# An antibody Fv against an S-layer homology domain protein

The surface covered by this binder was a patch of short helices and loops, where hydrophobic side chains lay among polar and positively charged ones. It belonged to an S-layer homology domain-containing protein from uncultured Oscillibacter sp.

Target sequence: MNTGCTRAMTVEYLWKAAESPAPAGKASFTDAPADADYARAVAWAVEQKITSGTGDGKFSPAATCTHGKSLPSCVVL

Starting Fv: VH: EVQLVESGGGLVQPGGSLRLSCAASGLTVSSYEMRWVRQAPGKGLEWVSLISDSGKTSYADSVKGRFIISRHNSKNILYLQMNSLRAEDTAVYFCARAQYIEDPPVWGQGTAVTVSA VL: DIQLTQSPSFLSASVGDRVTITCRASQGNSSIVAWYQQKPGRAPKLLIYATIMLQSGVPSRFSGSGSGTVFTLTISSLQPEDFATYYCQQEGRNSLTFGQGTKLEIK

Here is the predicted structure of the unmutated complex.
């Protein structure tokens, strides 16, 4: 059972903390569908240089975040 | 370990040219947005230039048309060609990689450039 | 262009004090900031990114807050090693901007 924050959850939290700014465009990661709940947060995060993805055109939305301190709603694994 | 090491700074006369190098180890410069940031003696940080992972370049207005950022991918080196140098270009020049949640930021130690008659 | 204005530009404080530094953006385009600490002769060190995220290895006495155009860095209990210059930074579309800096000196 995953008890930590996923990458999508982390980016969504940061986006909501910034008052959910509308992204100017869409992200082009192959594993992050445009209709996903987190899609706008990911697009914003790319524009803000928060993320560059995990390589090979992927964002890895379900992967556990491994950098920095976790957000308040995350459990450290 | 991830490291950026600048070199090529020195003393140059106004109107002269200088090329700075930033050698990277533990990271691939073409995979990230890379930046030059400078600091004049006793002054704050000033962005100079960036090159994106796709190779798009951008410059601060104060250096447009005089400075050229580039990279050599197989050597893993970032460059800053500085032409038509002026006294106000006197500064320590840092190369840096942008911060991402995937990767912590990396800054070099800086290389000093003095433009003086 | 985005301009970042920090206040105060100079701050004199004692060990143990609570310190707050403000960064005001001329426009709300990016909605987040990073905070850096710099000691003389050194490269800047990242403290806070994405307004609120504490960088790994940074003491928990540092915190960031804010949104829109106004952002703050807080040091809850100043330590001797915290005397430095602090910069806020914001990402532009194809650029980046630093605030003018806040020099924090020992009282």
């Amino acid at each position: 059972m995953n008890t930590g924050c996923t990458r999508a959850m982390t980016v969504e939290y940061l986006w909501k903390a910034a008052e959910s700014p509308a992204p100017a465009g869409k992200a082009s990661f192959t594993d992050a569908p445009a209709d996903a709940d987190y899609a706008r947060a990911v697009a914003w995060a790319v524009e803000q240089k928060i993320t560059s993805g995990t390589g090979d055109g992927k964002f890895s939305p379900a992967a556990t975040c491994t950098h920095g301190k976790s957000l308040p709603s995350c459990v450290v694994l | 370990e991830v490291q950026l090491v600048e070199s090529g700074g020195g003393l140059v006369q106004p109107g002269g040219s200088l090329r700075l190098s930033c050698a990277a180890s533990g990271l691939t410069v073409s995979s990230y947005e890379m930046r030059w940031v400078r600091q004049a003696p006793g002054k704050g940080l000033e962005w100079v230039s960036l090159i994106s992972d796709s190779g798009k370049t951008s410059y601060a207005d104060s250096v447009k048309g005089r400075f050229i950022i580039s990279r050599h991918n197989s050597k893993n080196i970032l460059y800053l060609q500085m032409n038509s140098l002026r006294a106000e270009d006197t500064a320590v020049y840092f190369c840096a990689r942008a911060q991402y949640i995937e990767d912590p930021p990396v800054w070099g130690q800086g290389t000093a450039v003095t433009v003086s008659a | 262009d985005i301009q970042l204005t920090q206040s105060p530009s100079f701050l004199s404080a004692s060990v143990g004090d609570r310190v707050t530094i403000t960064c005001r953006a001329s426009q709300g385009n990016s909605s987040i900031v990073a905070w850096y600490q710099q000691k003389p002769g050194r490269a800047p060190k990242l403290l806070i990114y994405a307004t609120i995220m504490l960088q790994s290895g940074v003491p928990s006495r540092f915190s960031g807050s804010g949104s829109g155009t106004v952002f703050t860095l807080t040091i809850s209990s100043l330590q001797p090693e915290d005397f430095a210059t602090y910069y806020c930074q914001q990402e532009g579309r194809n650029s980046l901007t630093f605030g003018q800096g806040t020099k924090l000196e020992i009282k």

All structures and shifts in binding came from computation, and no measurement confirmed them. Numbering is sequential along each chain. Binder residues carry VH or VL, and unprefixed residues belong to the target.

At the start, CDR-H3 lay along the loop from K49 to G53, while VL CDR-L2 faced Y13, L14 and L71. Each round was compared with the parent sequence, the best design up to that point.

## CDR-H3 and the I50 loop

In round 1, VH A98L+I101L seemed to enhance predicted affinity. VH I101 had packed against I50 and T51, with a main-chain hydrogen bond to I50. Leucine kept both I50 interactions, traded T51 for T10 and C65, and added a backbone bond to H67. Branching farther from the backbone may have suited this pocket, although VH A98L, without a steady contact before or after, could also have contributed. Both changes entered the parent sequence.

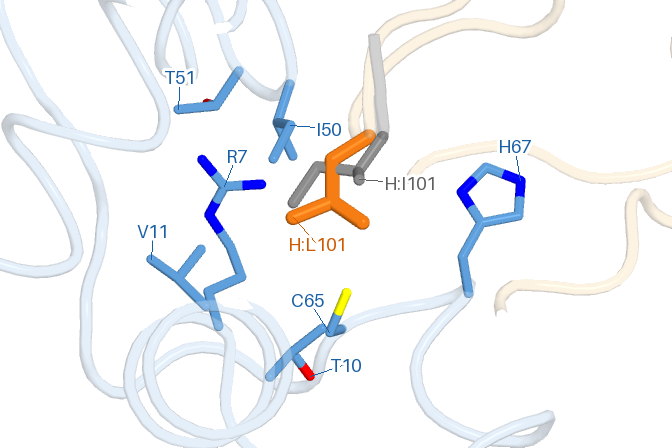
VH I101L near T10, I50 and C65, with the old side chain gray, the new one orange and target residues blue. In every panel, a dashed line is a polar contact in that particular model; the discussion ignores those that don't recur across predictions.

In round 2, VH Y100H + VL S30T, when placed in the parent sequence, left modelled binding about where it was. The tyrosine had rested on K49, T51 and S52, whereas the smaller histidine only grazed the loop. In CDR-L1, threonine lost the serine's hydrogen bond to Q48. A new backbone bond from VL R93 to K49 may have compensated. Neither change was kept.

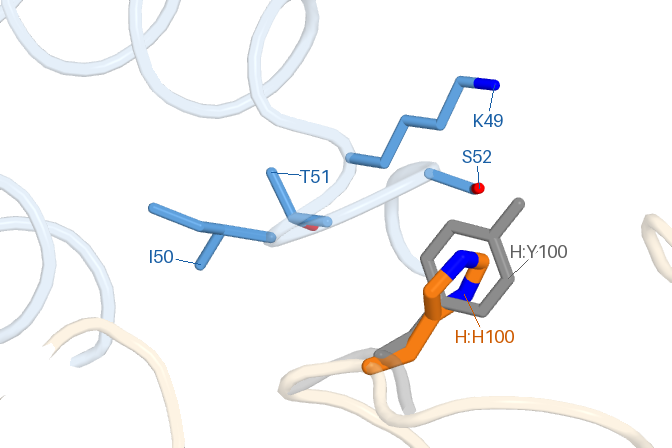
VH Y100H beside K49, I50, T51 and S52.

## The region around H67

Round 3 tried VL Y49F+M53L, which at a quick pass seemed to help predicted binding. Without its hydroxyl, the framework ring at VL 49 packed against I50 instead of H67, a sensible pairing of nonpolar groups. Leucine at VL 53 retained methionine's contacts with L14, H67 and L71, perhaps at less cost in flexibility, and VH L101 now leaned on H67. The pair was carried forward.

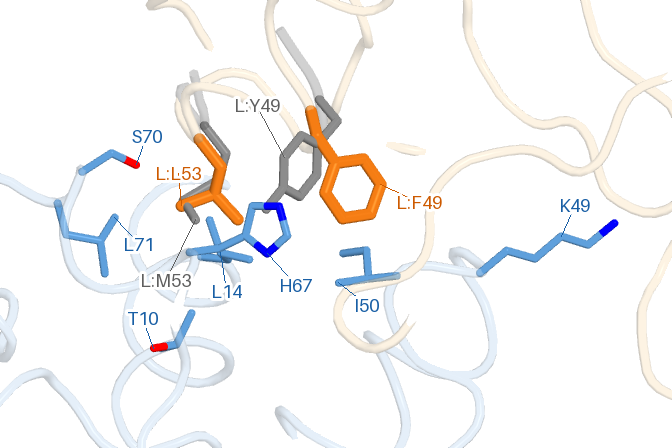
VL M53L and VL Y49F near L14, I50, H67 and L71.

In round 4, VH E102W + VL F49P sharply decreased the binder's computed affinity. VH E102, in CDR-H3, had formed a salt bridge with R7 and hydrogen bonds to T51 and the backbone of S52 and G53. Tryptophan packed against R7, T10, V11, T51 and C65 but replaced none of those bonds. Proline abandoned I50, and the pose shifted. Either loss could have mattered, and the parent sequence stood.

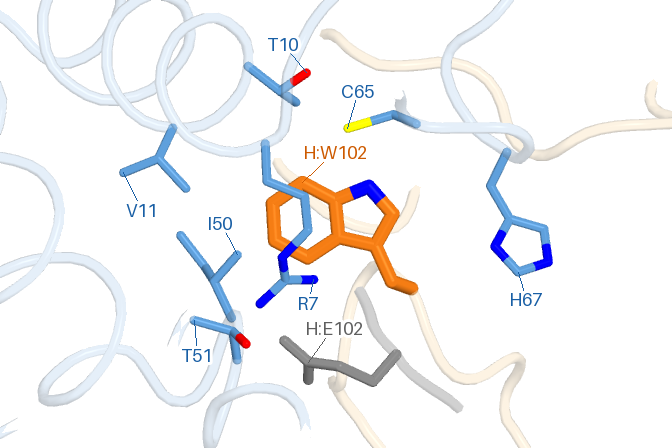
VH E102W near R7, T10, V11, T51 and C65.

Given VH T57I+Q99H in round 5, the model expected essentially unaltered binding. VH 57, in CDR-H2, had no lasting contact with either side chain. Histidine at VH 99 gave up glutamine's hydrogen bond to H67 and merely brushed K49, while VL R93 gained a backbone bond to K49. The H67 bond thus looked dispensable here, but neither change was adopted.

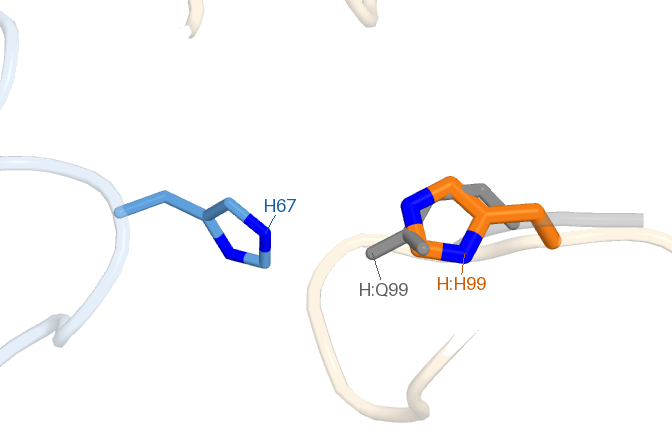
VH Q99H with target H67.

## The loop from K49 to T54

The round 6 sequence, containing VH Y100R + VL I52L+G92W, was predicted to bind more tightly. Arginine exchanged tyrosine's broad packing for a hydrogen bond and packing at S52, whose small polar side chain suited a long donor. VL L52 covered Y13, L14 and L71 as isoleucine had. In CDR-L3, glycine had skimmed K49, and tryptophan only skimmed Q48. Hydrogen bonds also appeared from VL S31 to W44 and from VL N94 to K49. No single change could be credited, and all three joined the parent sequence.

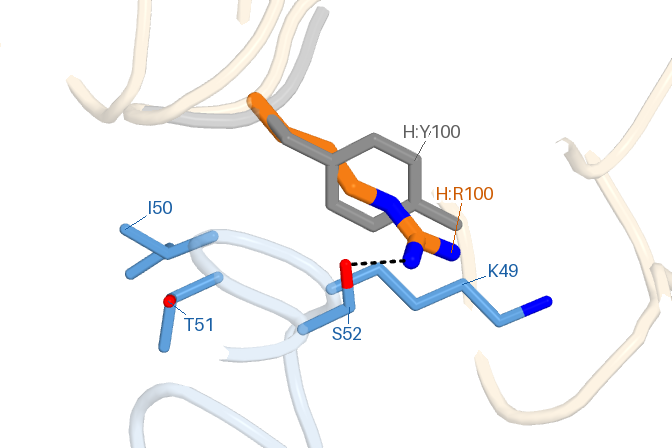
VH Y100R alongside K49, I50, T51 and S52.

In round 7, VH Q99T+E102S seemed to diminish modelled affinity. Threonine lost the hydrogen bond to H67. Serine still hydrogen-bonded to R7 but, short and neutral, gave up the salt bridge and the hold on T51 through T54. Since round 5 had tolerated losing the H67 bond, the glutamate was the likelier cause. Both changes were dropped.

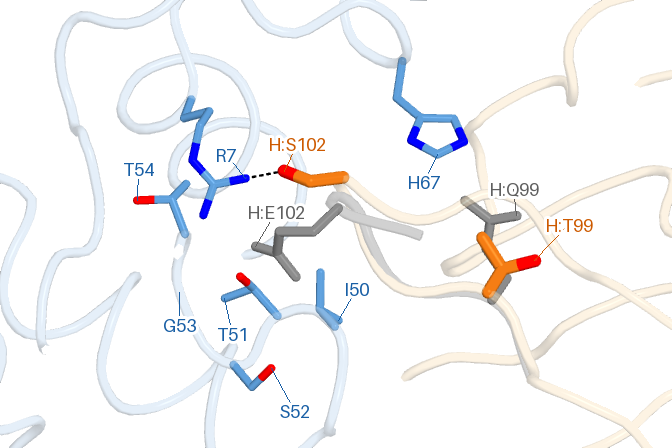
VH E102S and VH Q99T near R7, T51, S52 and H67.

In round 8, placing VH L101I+E102K in the parent sequence shifted predicted binding very unfavorably. Isoleucine held I50 and C65 but not H67. Lysine made only glancing contact with R7, T54 and H67. A positive charge beside R7 probably added repulsion to the loss of the glutamate's bonds, and the pair was rejected.

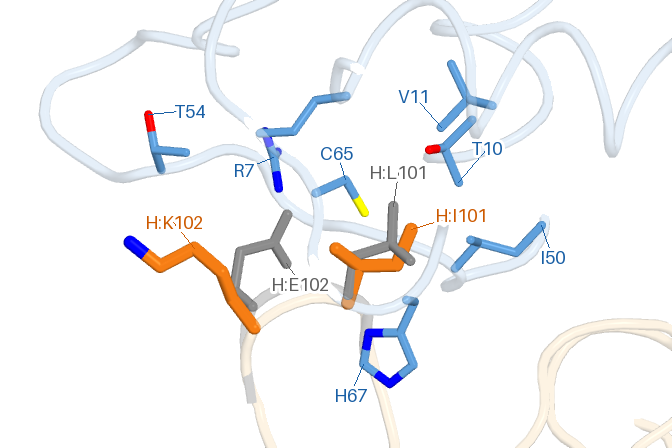
VH L101I and VH E102K near R7, I50, C65 and H67.

Round 9 brought VH E102L + VL S31N, which at first pass seemed to hurt computed binding severely. The original residues had bonded to R7 and the T51 loop, and to W44, respectively. The variant could not be placed reliably, so its contacts were unknown. Leucine's inability to form a salt bridge offered a plausible explanation only. The parent sequence stayed.

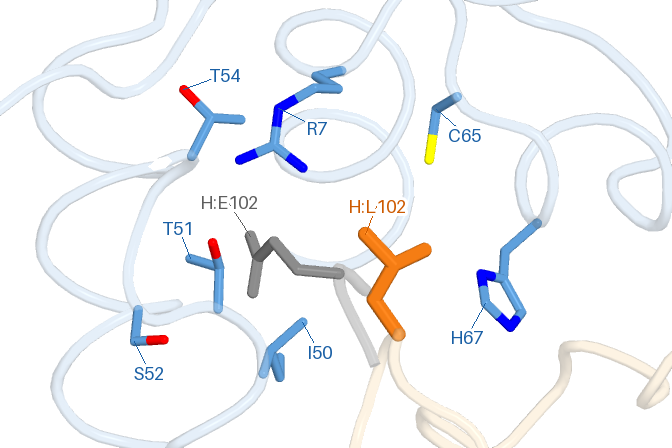
VH E102L, laid onto the earlier design's pose, near R7, T51 and S52.

## The L14 and I50 surfaces

In round 10, VL S31T+L52K+L53D decreased the binder's predicted affinity. Threonine preserved the W44 bond and added contacts with P21 and Q48. In CDR-L2, however, lysine left Y13, L14 and L71 for A17, and aspartate hydrogen-bonded to H67 while releasing L14 and L71. Charged groups probably made poor cover for this hydrophobic patch. None was retained.

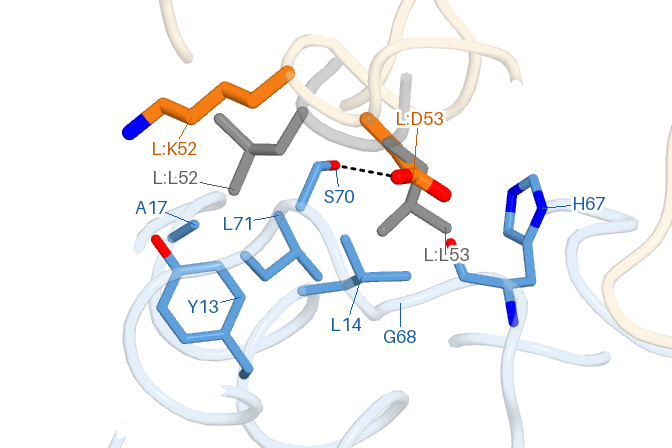
VL L53D and VL L52K near Y13, L14, A17, H67 and L71.

Given VH R100Y+L101I + VL F49Y in round 11, the model expected diminished binding. All three restored starting residues. VH Y100 regained its broad packing but lacked the S52 hydrogen bond, and VL Y49 turned from I50 to bond with H67. VH I101 kept leucine's partners and added T51, so its contacts did not explain the decline. Bonds from VH Q99 to H67 and VL S30 to Q48 also disappeared. The reversions were discarded.

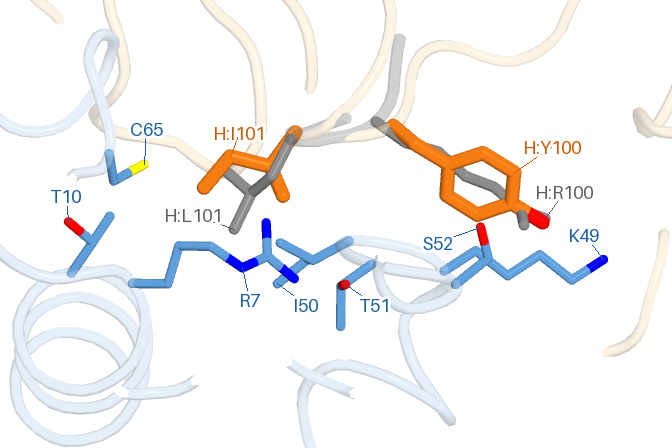
VH L101I and VH R100Y near K49, I50, T51, S52 and C65.

The round 12 sequence, containing VL S30V+F49L+L53I, bound more loosely in the prediction. Valine could not replace serine's hydrogen bond to Q48, leucine lost the ring's contact with I50, and isoleucine kept L14 and L71 but missed H67. Shape therefore appeared to matter alongside hydrophobicity. The parent sequence was unchanged.

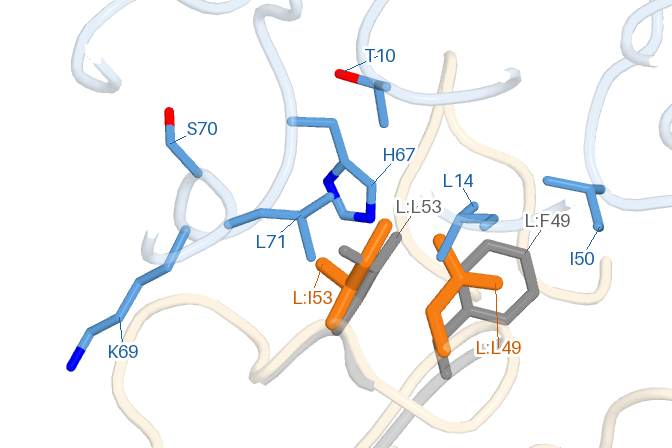
VL L53I and VL F49L near L14, I50, H67 and L71.

In round 13, VH L101Y + VL L52I seemed to lower computed affinity. Tyrosine maintained its packing and main-chain bond at I50 but exchanged C65 and H67 for T10, perhaps because the ring fitted the pocket less well. VL I52 held Y13 and L14 but lost L71. Neither was carried forward.

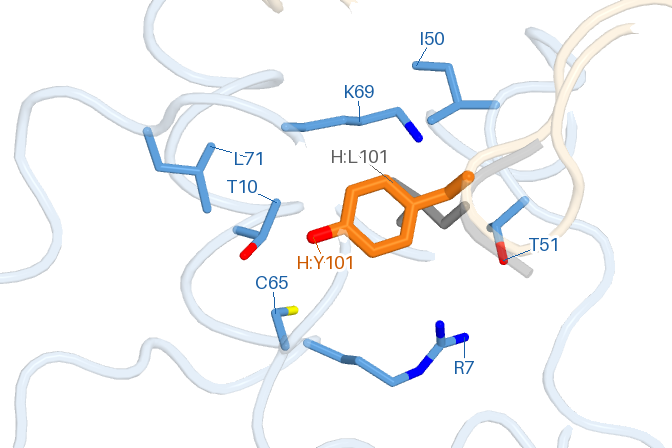
VH L101Y near T10, I50 and C65.

In round 14, VL I32S+F49V, set into the parent sequence, shifted modelled binding strongly for the worse. VL I32, in CDR-L1, had packed against W44, Q48 and I50, which serine scarcely reached. Valine made no stable contact where phenylalanine had met I50. Shrinking both side chains probably left I50 poorly enclosed, and the pair was set aside.

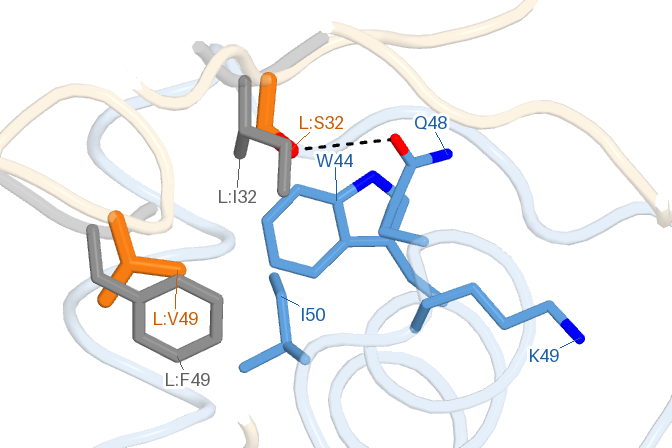
VL I32S and VL F49V near W44, Q48 and I50.

Round 15 tested VH L101I + VL F49I+L52D, which on a quick look seemed to hurt predicted binding greatly. VH I101 kept C65 and the main-chain bond and gained T51, but stopped packing on I50 and H67. VL I49 also lost I50, and aspartate hardly met the Y13 and L14 surface that leucine had covered. Nonpolar packing thus thinned in both regions, a likely cause. The changes were not kept.

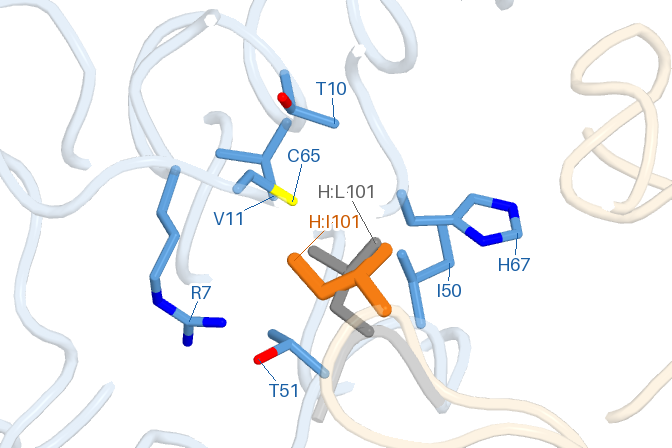
VH L101I near I50, T51, C65 and H67.

## The R7 site

In round 16, VH E102D + VL L52I decreased the binder's expected affinity. Aspartate preserved the R7 salt bridge and T51 hydrogen bond but, one methylene shorter, lost the S52 backbone bond and glutamate's packing. VL I52 again missed L71. Reach may have mattered as well as charge, although the two changes were not separated. The parent sequence remained.

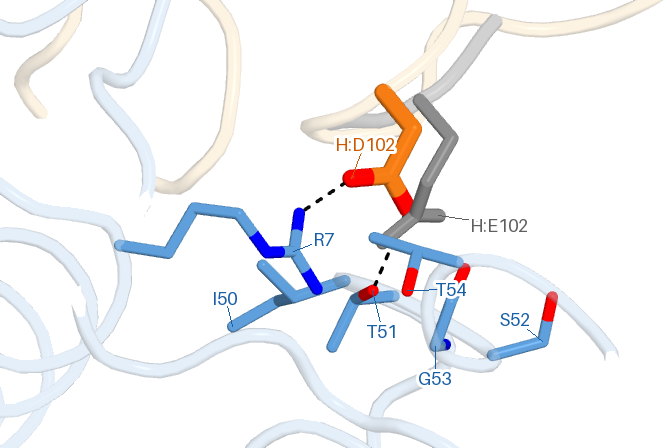
VH E102D near R7, T51, S52, G53 and T54.

## The whole interface

The best design was the round 6 sequence, carrying VH A98L+Y100R+I101L and VL Y49F+I52L+M53L+G92W. It was predicted to bind far better than the starting Fv, with a confidently modelled interface.

Final Fv: VH: EVQLVESGGGLVQPGGSLRLSCAASGLTVSSYEMRWVRQAPGKGLEWVSLISDSGKTSYADSVKGRFIISRHNSKNILYLQMNSLRAEDTAVYFCARLQRLEDPPVWGQGTAVTVSA VL: DIQLTQSPSFLSASVGDRVTITCRASQGNSSIVAWYQQKPGRAPKLLIFATLLLQSGVPSRFSGSGSGTVFTLTISSLQPEDFATYYCQQEWRNSLTFGQGTKLEIK

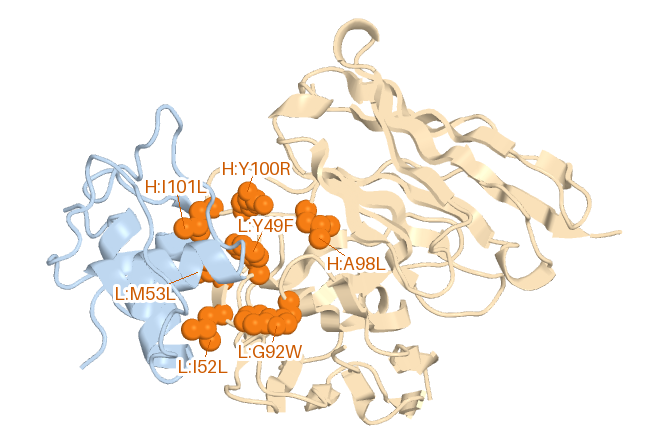
The final complex, with the target pale blue, the binder pale orange and side chains differing from the start as orange spheres.

Because changes always came in groups, preferences at individual positions remained inferences. Most consistently, the predictions favored glutamate at VH 102, charged to pair with R7 and long enough to hydrogen-bond along the T51 loop. Around I50 they favored nonpolar enclosure by leucine at VH 101, isoleucine at VL 32 and phenylalanine at VL 49. Leucines at VL 52 and VL 53 suited the patch formed by Y13, L14 and L71.

The favored design surrounded this core with polar partners: VH R100 for S52, VL S30 and VL S31 for Q48 and W44, and the unvaried VH E33 and VL E91 for K49. The predictions argued against replacing VH E102, shrinking the side chains around I50, or putting charges on the L14 patch.